Side-chain replacements in a minibinder against a Thermonema STAS domain

The target is a STAS domain-containing protein from Thermonema.

Target sequence: MLSVYECLLLHHSSVREEEHCRTLTLSGFPEESMLADALQCFMKEEEQQAPKPWWIFDFSRLSLLDWSSFQLLGKTLSCRVEHCPPVNGLIFVLPENPFVRVWLEEVLQEVEEEVPVYYVCSCQEAWQLVKKVL

Starting binder: NYNSKNNRVLPAGEDKIIVVPIARSRKKGQYYVGTAVLDKDGEKDLDHEILATADANDPNAKEILKKKAEELDVPEDVRQAMLELIENI

Here is the predicted structure of the unmutated complex.
């Protein structure tokens, strides 16, 4: 089961489904087309499986994305949360590079008006948020 | 190709690259310019630093950033990449 989700790691991304959340993991410095494919996979799983109350974006191993990729992420999430938001919110697990948070906050302004958005520094912190609502 | 209007990618010897990003935060009201050093393939973040900031609402923000970039202790190709990015804000 875990190996099916890990096939996407060859492209600096993976999608995981757990009882309370769906997680998209990015690593390295993926090109925009790889991000687009990863987002499409994430959204397809959310449509085809039981919807999850949490969407987790694990960017802890992400080196950087270019600006057009952040714009794509913001546009994709904005469009989706207008129609089918996760009940509890979005969690972004940040890497150490401060430019990632700056650009995420910039492209997610409209998303933050629709759903709670949390920025955390580790997957453990993300899990603590998920547990708190259980 | 990682070059864009908001970053430049430069070689750093044989096995690394330097990414020079510029960012604006509407929430914080700031411009940020800095560097990230990655391995050759961009898979690992080896170092990163915000090197200059300016108030994005200051009408002189561009000139403030240019002056800061001229004063930084950075390689000349990095400085020129910063100046090019700053010119276009």
């Amino acid at each position: 089961m875990l190996s099916v989700y890990e096939c996407l790691l060859l492209h600096h991304s993976s999608v995981r489904e757990e009882e309370h959340c769906r997680t998209l993991t990015l690593s390295g410095f993926p090109e925009e087309s790889m991000l687009a494919d990863a987002l499409q996979c994430f959204m397809k799983e959310e449509e085809q499986q039981a919807p999850k109350p949490w969407w987790i974006f694990d960017f802890s191993r992400l080196s950087l994305l270019d600006w057009s990729s952040f714009q794509l992420l913001g546009k994709t999430l904005s469009c989706r949360v207008e129609h089918c938001p996760p009940v509890n919110g979005l969690i972004f697990v940040l890497p150490e590079n401060p430019f990632v948070r700056v650009w995420l906050e910039e492209v997610l302004q409209e998303v933050e008006e629709e759903v709670p958005v949390y920025y955390v520094c580790s997957c453990q912190e993300a899990w603590q948020l998920v547990k708190k609502v259980l | 190709n990682y070059n864009s209007k908001n970053n430049r990618v430069l070689p750093a010897g044989e096995d690394k690259i330097i990414v020079v990003p510029i960012a604006r935060s509407r929430k914080k009201g700031q411009y940020y310019v800095g560097t990230a050093v990655l391995d050759k393939d961009g898979e690992k973040d080896l170092d990163h630093e915000i090197l200059a900031t300016a108030d994005a609402n200051d009408p002189n923000a561009k000139e403030i950033l240019k002056k800061k970039a001229e004063e930084l202790d950075v390689p000349e190709d990095v400085r020129q990449a910063m100046l090019e990015l700053i010119e276009n804000i």

Nothing here is measured: all structures and effects on binding are computed predictions.

We begin with A23->F in the binder, and the predicted call is a large loss of binding. A23 lies in the second strand, against the target's F99 and W103. With phenylalanine there, no reliable bound arrangement emerges, which suggests there is too little room for another ring.

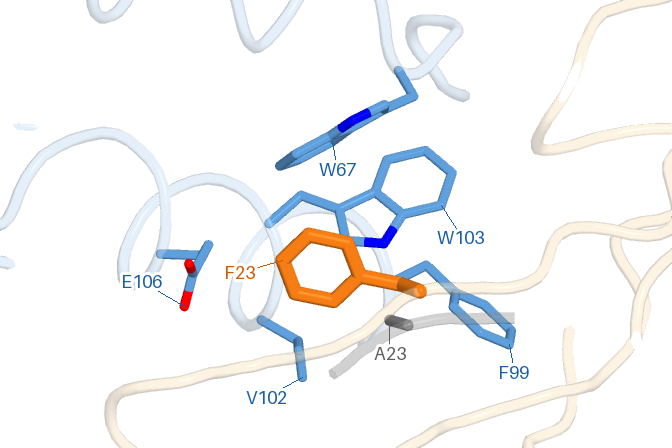
A23->F near target F99 and W103, with the old side chain gray, the new one orange and target residues blue. In every panel, a dashed line is a polar contact in that particular model; a bond that most other predictions lack is treated as absent in the text.

Relative to the parent sequence, P21->K is expected to bind far worse. P21 shares that strand and touches the same target rings, F99 and W103. The lysine design has no dependable placement on the target, plausibly because burying a charge in a hydrophobic patch is costly.

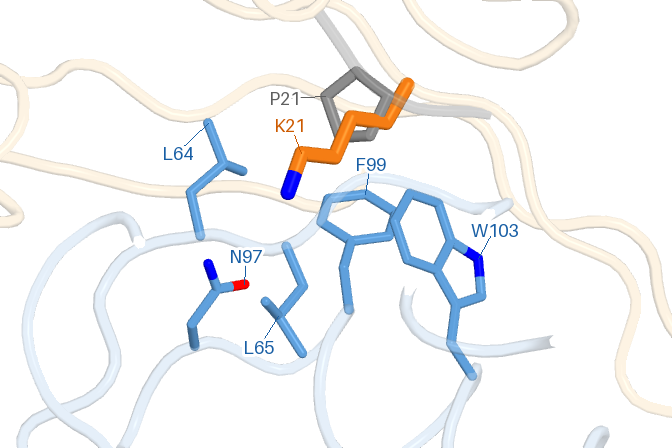
P21->K with target L64, F99 and W103.

The predicted affinity class for P21->S is compromised. Serine still touches target F99 and W103, but being small and polar, it probably covers them less well than proline does.

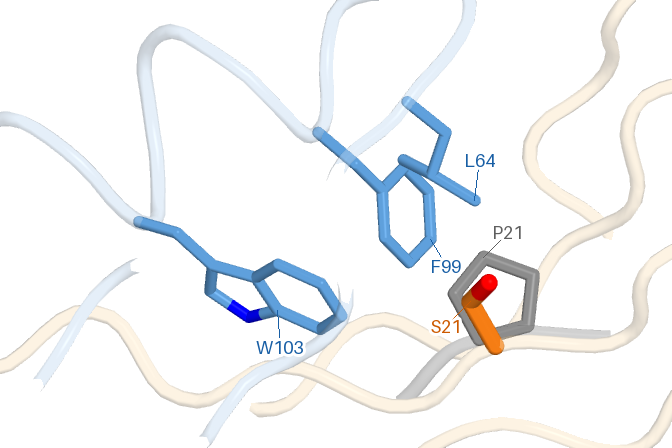
P21->S with target L64, F99 and W103.

Introducing K5->H leaves the computed affinity about unchanged. Neither side chain at this binder loop position makes lasting contact with the target, and K5 stays.

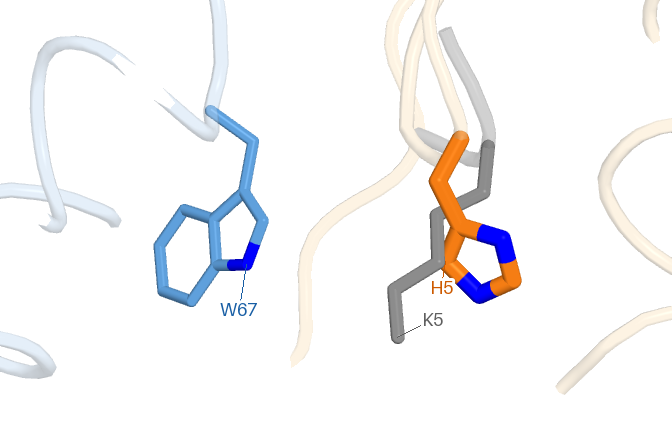
K5->H with target W67.

For R26->P, the prediction is reduced binding. From a binder loop, R26 forms a salt bridge with target E106 and hydrogen bonds to E106 and Q109, some involving backbone atoms. Proline still touches both residues but loses all these polar links, as might be expected without a charge or a backbone NH.

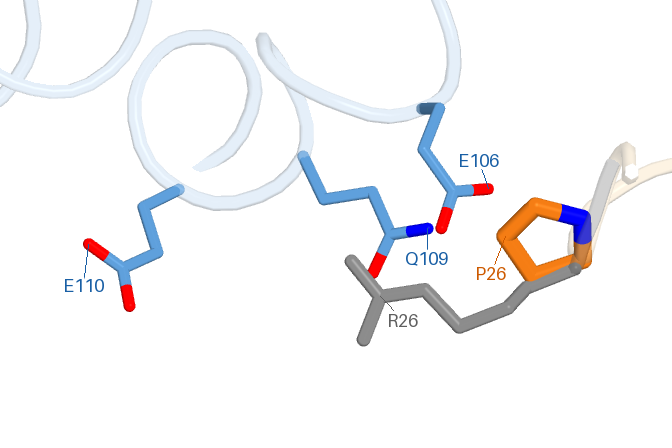
R26->P with target E106 and Q109.

H48->Y probably binds worse than the parent sequence, according to the model. H48, in the binder's fourth strand, rests on target E96, N97 and P98 and hydrogen bonds to the E96 backbone. Tyrosine keeps the packing but not the bond. Binder Y2 gains contact with target Y5, while binder G42 loses its hydrogen bonds to target F29 and S63, so the larger ring may unsettle the wider fit.

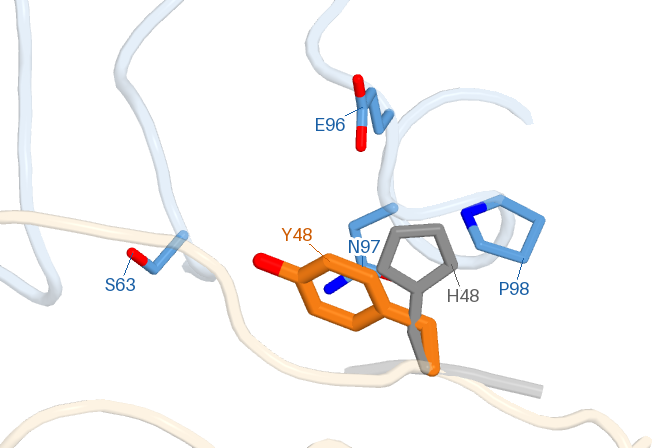
H48->Y with target E96, N97 and P98.

With P21->L, modelled affinity is improved. Leucine keeps the contacts with target F99 and W103 and also reaches L64, while binder E43 gains a hydrogen bond to target H12. Together with the lysine and serine results, this suggests a site that rewards fuller hydrophobic coverage. This design becomes the parent sequence.

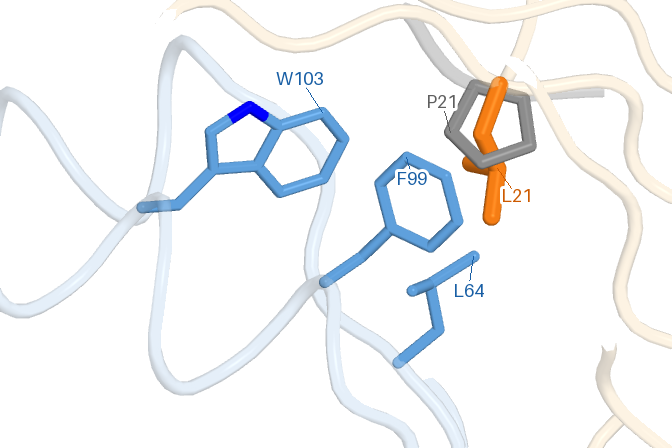
P21->L with target L64, F99 and W103.

Introducing R26->Y decreases the predicted affinity. Tyrosine lies against target E106 but gives up arginine's salt bridge and its hydrogen bonds to E106 and Q109. Binder K27 gains packing on target E105, and binder Y2 loses its bond to the target F29 backbone. Like proline, a neutral ring seems a poor match for this acidic spot.

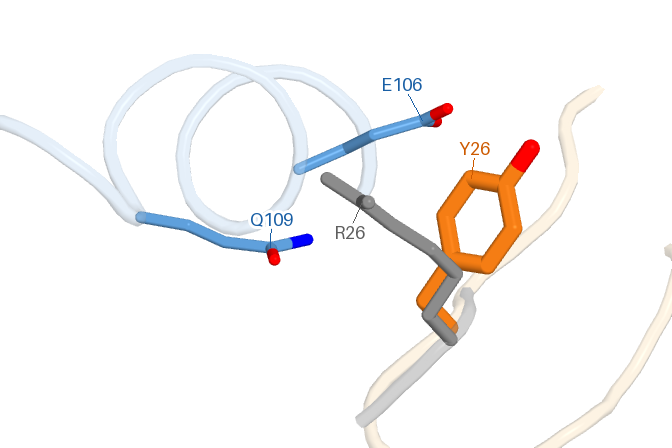
R26->Y with target E106 and Q109.

The computed call on N7->R is weaker binding. N7, in the binder's first strand, only grazes target D66, and arginine forms a salt bridge with it. However, binder Y2 loses its hold on target F29, and the binder E43 backbone loses a hydrogen bond to target S63. The new charge pair apparently costs more elsewhere than it brings.

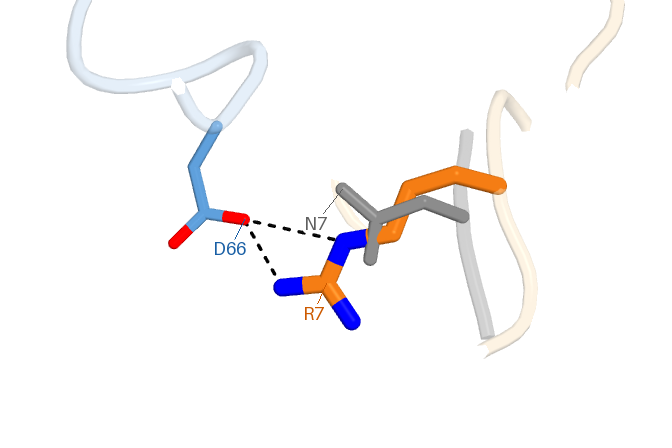
N7->R with target D66.

Compared with the parent sequence, N7->Q is expected to bind better. Glutamine, one methylene longer than asparagine, packs against target D66, although the bond from binder E43 to target H12 disappears. A modest extension may close the gap without the disturbance that arginine causes. Q7 joins L21 in the parent sequence.

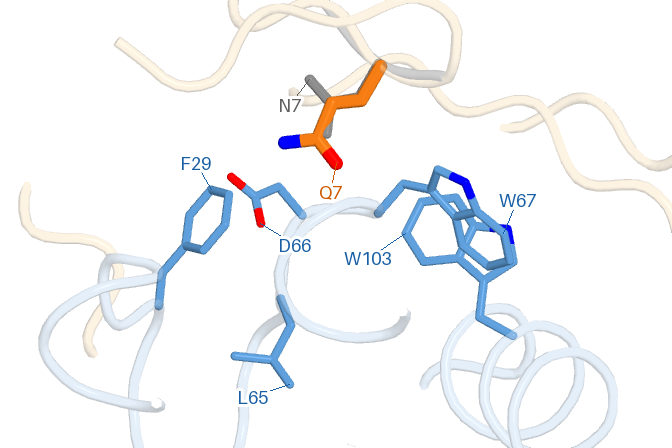
N7->Q with target F29, D66 and W67.

K27->Y falls in the class of compromised predicted affinity. The binder's loop lysine makes a salt bridge with target E105. Tyrosine instead packs on E105 and hydrogen bonds to target E112, and neighboring binder R26 loses its bond to the E106 backbone. Positive charge probably serves this glutamate-rich helix better.

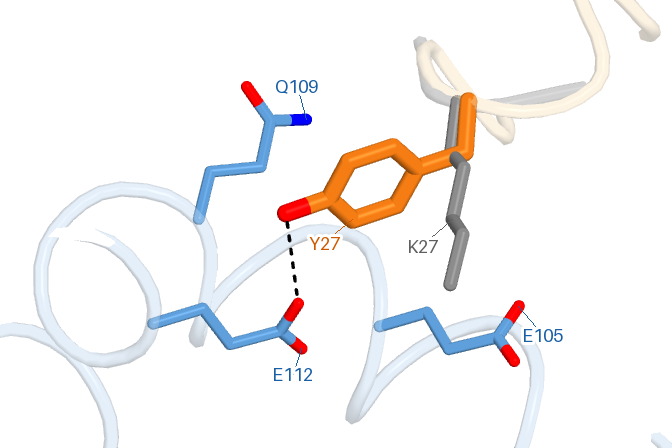
K27->Y with target E105, Q109 and E112, the old binder superimposed on the new pose.

Introducing L38->M has little effect on modelled affinity. L38, in the binder's third strand, sits against target F29 and S63. Methionine, also hydrophobic, keeps these contacts and adds target L64, while the binder E43 backbone loses its bond to target S63. The changes may offset each other, and L38 is retained.

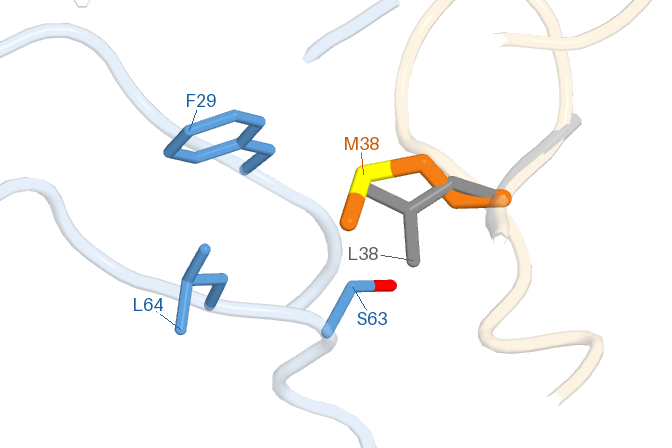
L38->M with target F29, S63 and L64.

For D45->Y, the predicted call is sharply reduced binding. Binder loop residue D45 touches target S63 and hydrogen bonds to it through its own backbone. Tyrosine preserves this and extends to target E96 and N97. Yet binder H48 and R26 lose their bonds to the backbones of target E96 and E106, respectively, and binder Y32 comes off target V102. The added bulk may lever the binder away from established contacts.

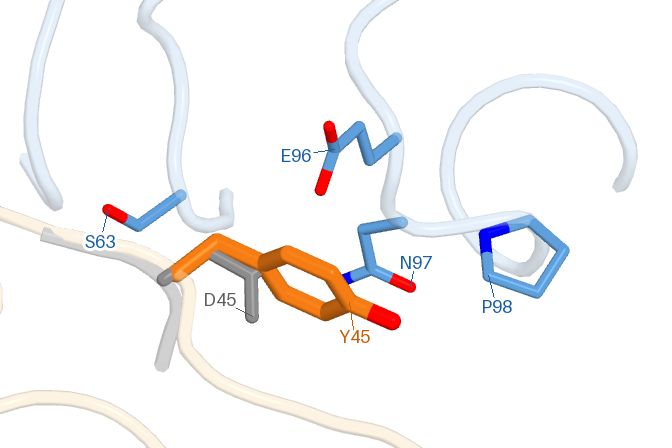
D45->Y with target S63, E96 and N97.

E49->D is expected to bind about as well as the parent sequence. Either acid at this position in the binder's fourth strand only brushes target F99. Binder E43 regains its bond to target H12 with no evident benefit, and E49 stays.

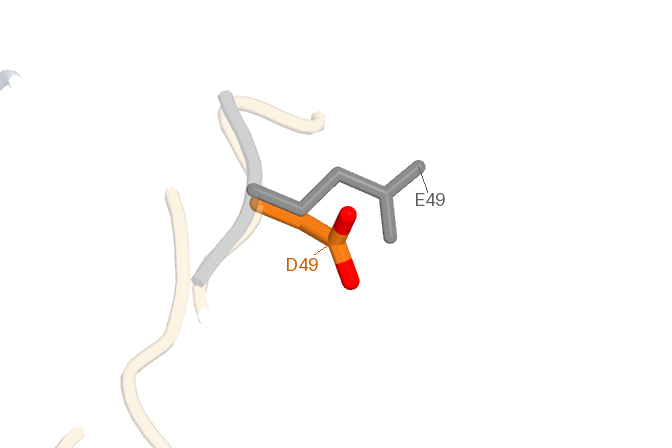
E49->D, with no target residue near enough to be drawn.

Predicted affinity for S25->P is severely compromised. S25, in the binder's second strand, is in only faint contact with target V102 and E106. Proline packs on E106, but the binder shifts on the target. Binder K27 finds a salt bridge with target E113, while binder N6 leaves target W103, binder A23 leaves target F99, and binder R26 loses its bond to the target E106 backbone. Proline's constrained backbone may distort the strand leading into the loop.

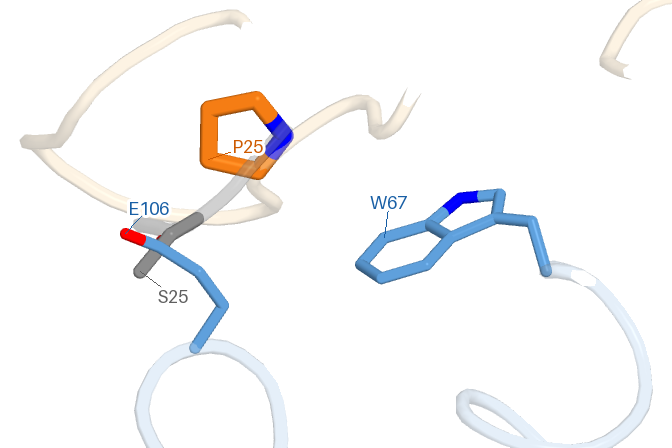
S25->P with target W67 and E106, the old binder superimposed on the new pose.

Introducing Y2->R increases the computed affinity. In the parent sequence, this binder loop tyrosine rests on target F29 and E31. Arginine keeps that packing, and adds salt bridges with target E31 and D66 and hydrogen bonds to the backbones of target F29 and P30. Binder Q7 now hydrogen bonds to target D66, and binder E43 both touches and hydrogen bonds to target H12. A long, positive hydrogen-bond donor appears well suited to these acids and backbone carbonyls. R2 is carried into the parent sequence.

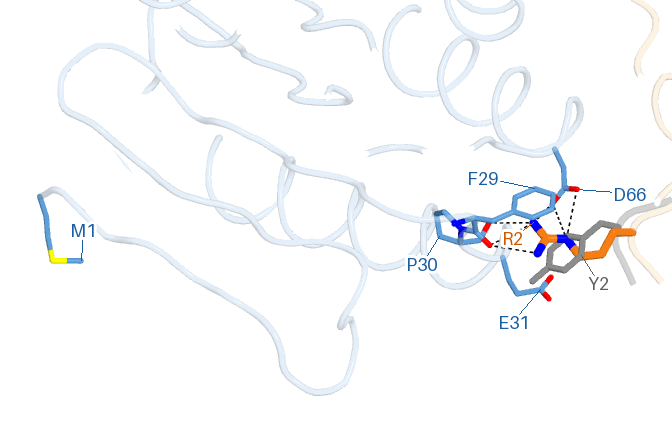
Y2->R with target F29, P30, E31 and D66.

The prediction for R26->K is essentially no change in binding. Lysine keeps the packing on target E106 and the hydrogen bond from its own backbone, but loses the salt bridge and the other bonds to target E106 and Q109. Those links therefore seem dispensable. What lysine shares with arginine, and proline and tyrosine lack, is a flexible, positive side chain. The parent sequence keeps R26.

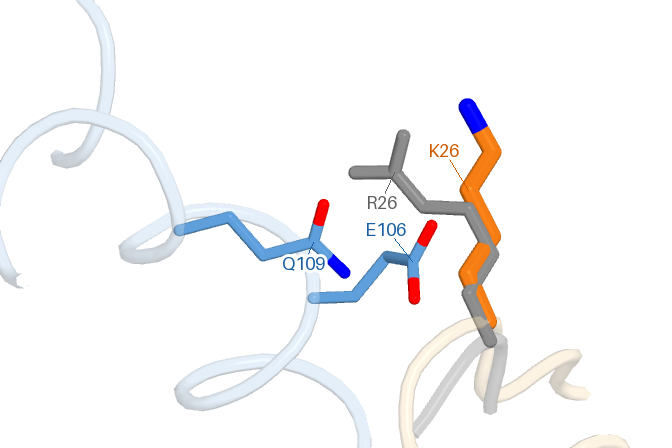
R26->K with target E106 and Q109.

Relative to the parent sequence, L38->R is predicted to bind much worse. Arginine hydrogen bonds to target S63, including its backbone, but gives up leucine's contact with target F29. The backbones of binder E43 and D45 also lose their bonds to target S63. Since methionine is tolerated, the likely trouble is a charged group competing for S63 where hydrophobic packing is needed.

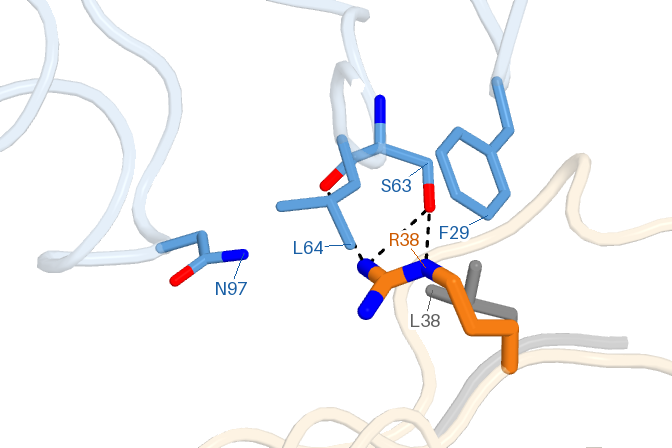
L38->R with target F29, S63 and L64.

The best design overall carries Y2->R/N7->Q/P21->L. It is predicted to bind far better than the starting binder, and its interface is modelled with confidence.

Final binder: NRNSKNQRVLPAGEDKIIVVLIARSRKKGQYYVGTAVLDKDGEKDLDHEILATADANDPNAKEILKKKAEELDVPEDVRQAMLELIENI

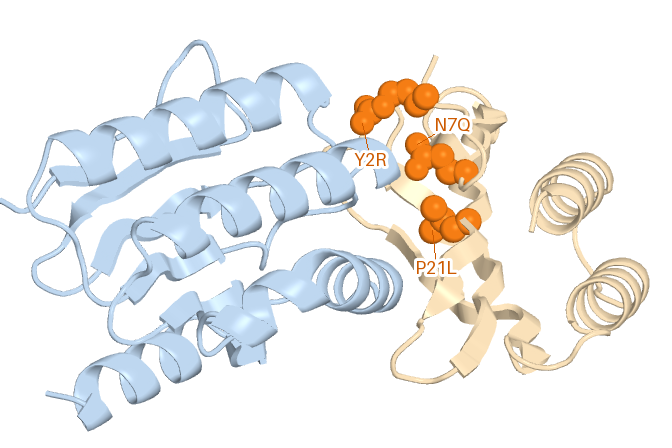
The final complex, with the target pale blue, the binder pale orange and the side chains that differ from the start as orange spheres.

For this target, the predictions favor a closely fitted hydrophobic center. Binder position 21 does best with leucine against target L64, F99 and W103, position 23 with the small alanine, and position 38 with leucine or methionine beside target F29 and S63. Binder N6, V19, Y32 and I50 provide further packing, though their replacement is untested.

Around that center, the predictions favor arginine at binder position 2 for target E31 and D66, glutamine at 7 for target D66, and arginine or lysine at 26 and lysine at 27 for target E106 and E105. They also favor keeping binder H48 against the target E96 backbone, and preserving the backbone hydrogen bonds from binder G42, E43 and D45 to target S63.

The models argue against positive charge at binder positions 7, 21 and 38, serine at 21, large aromatic rings at 23, 26, 27, 45 and 48, and proline at 25 or 26. A new contact often fails to help when established ones are lost in exchange.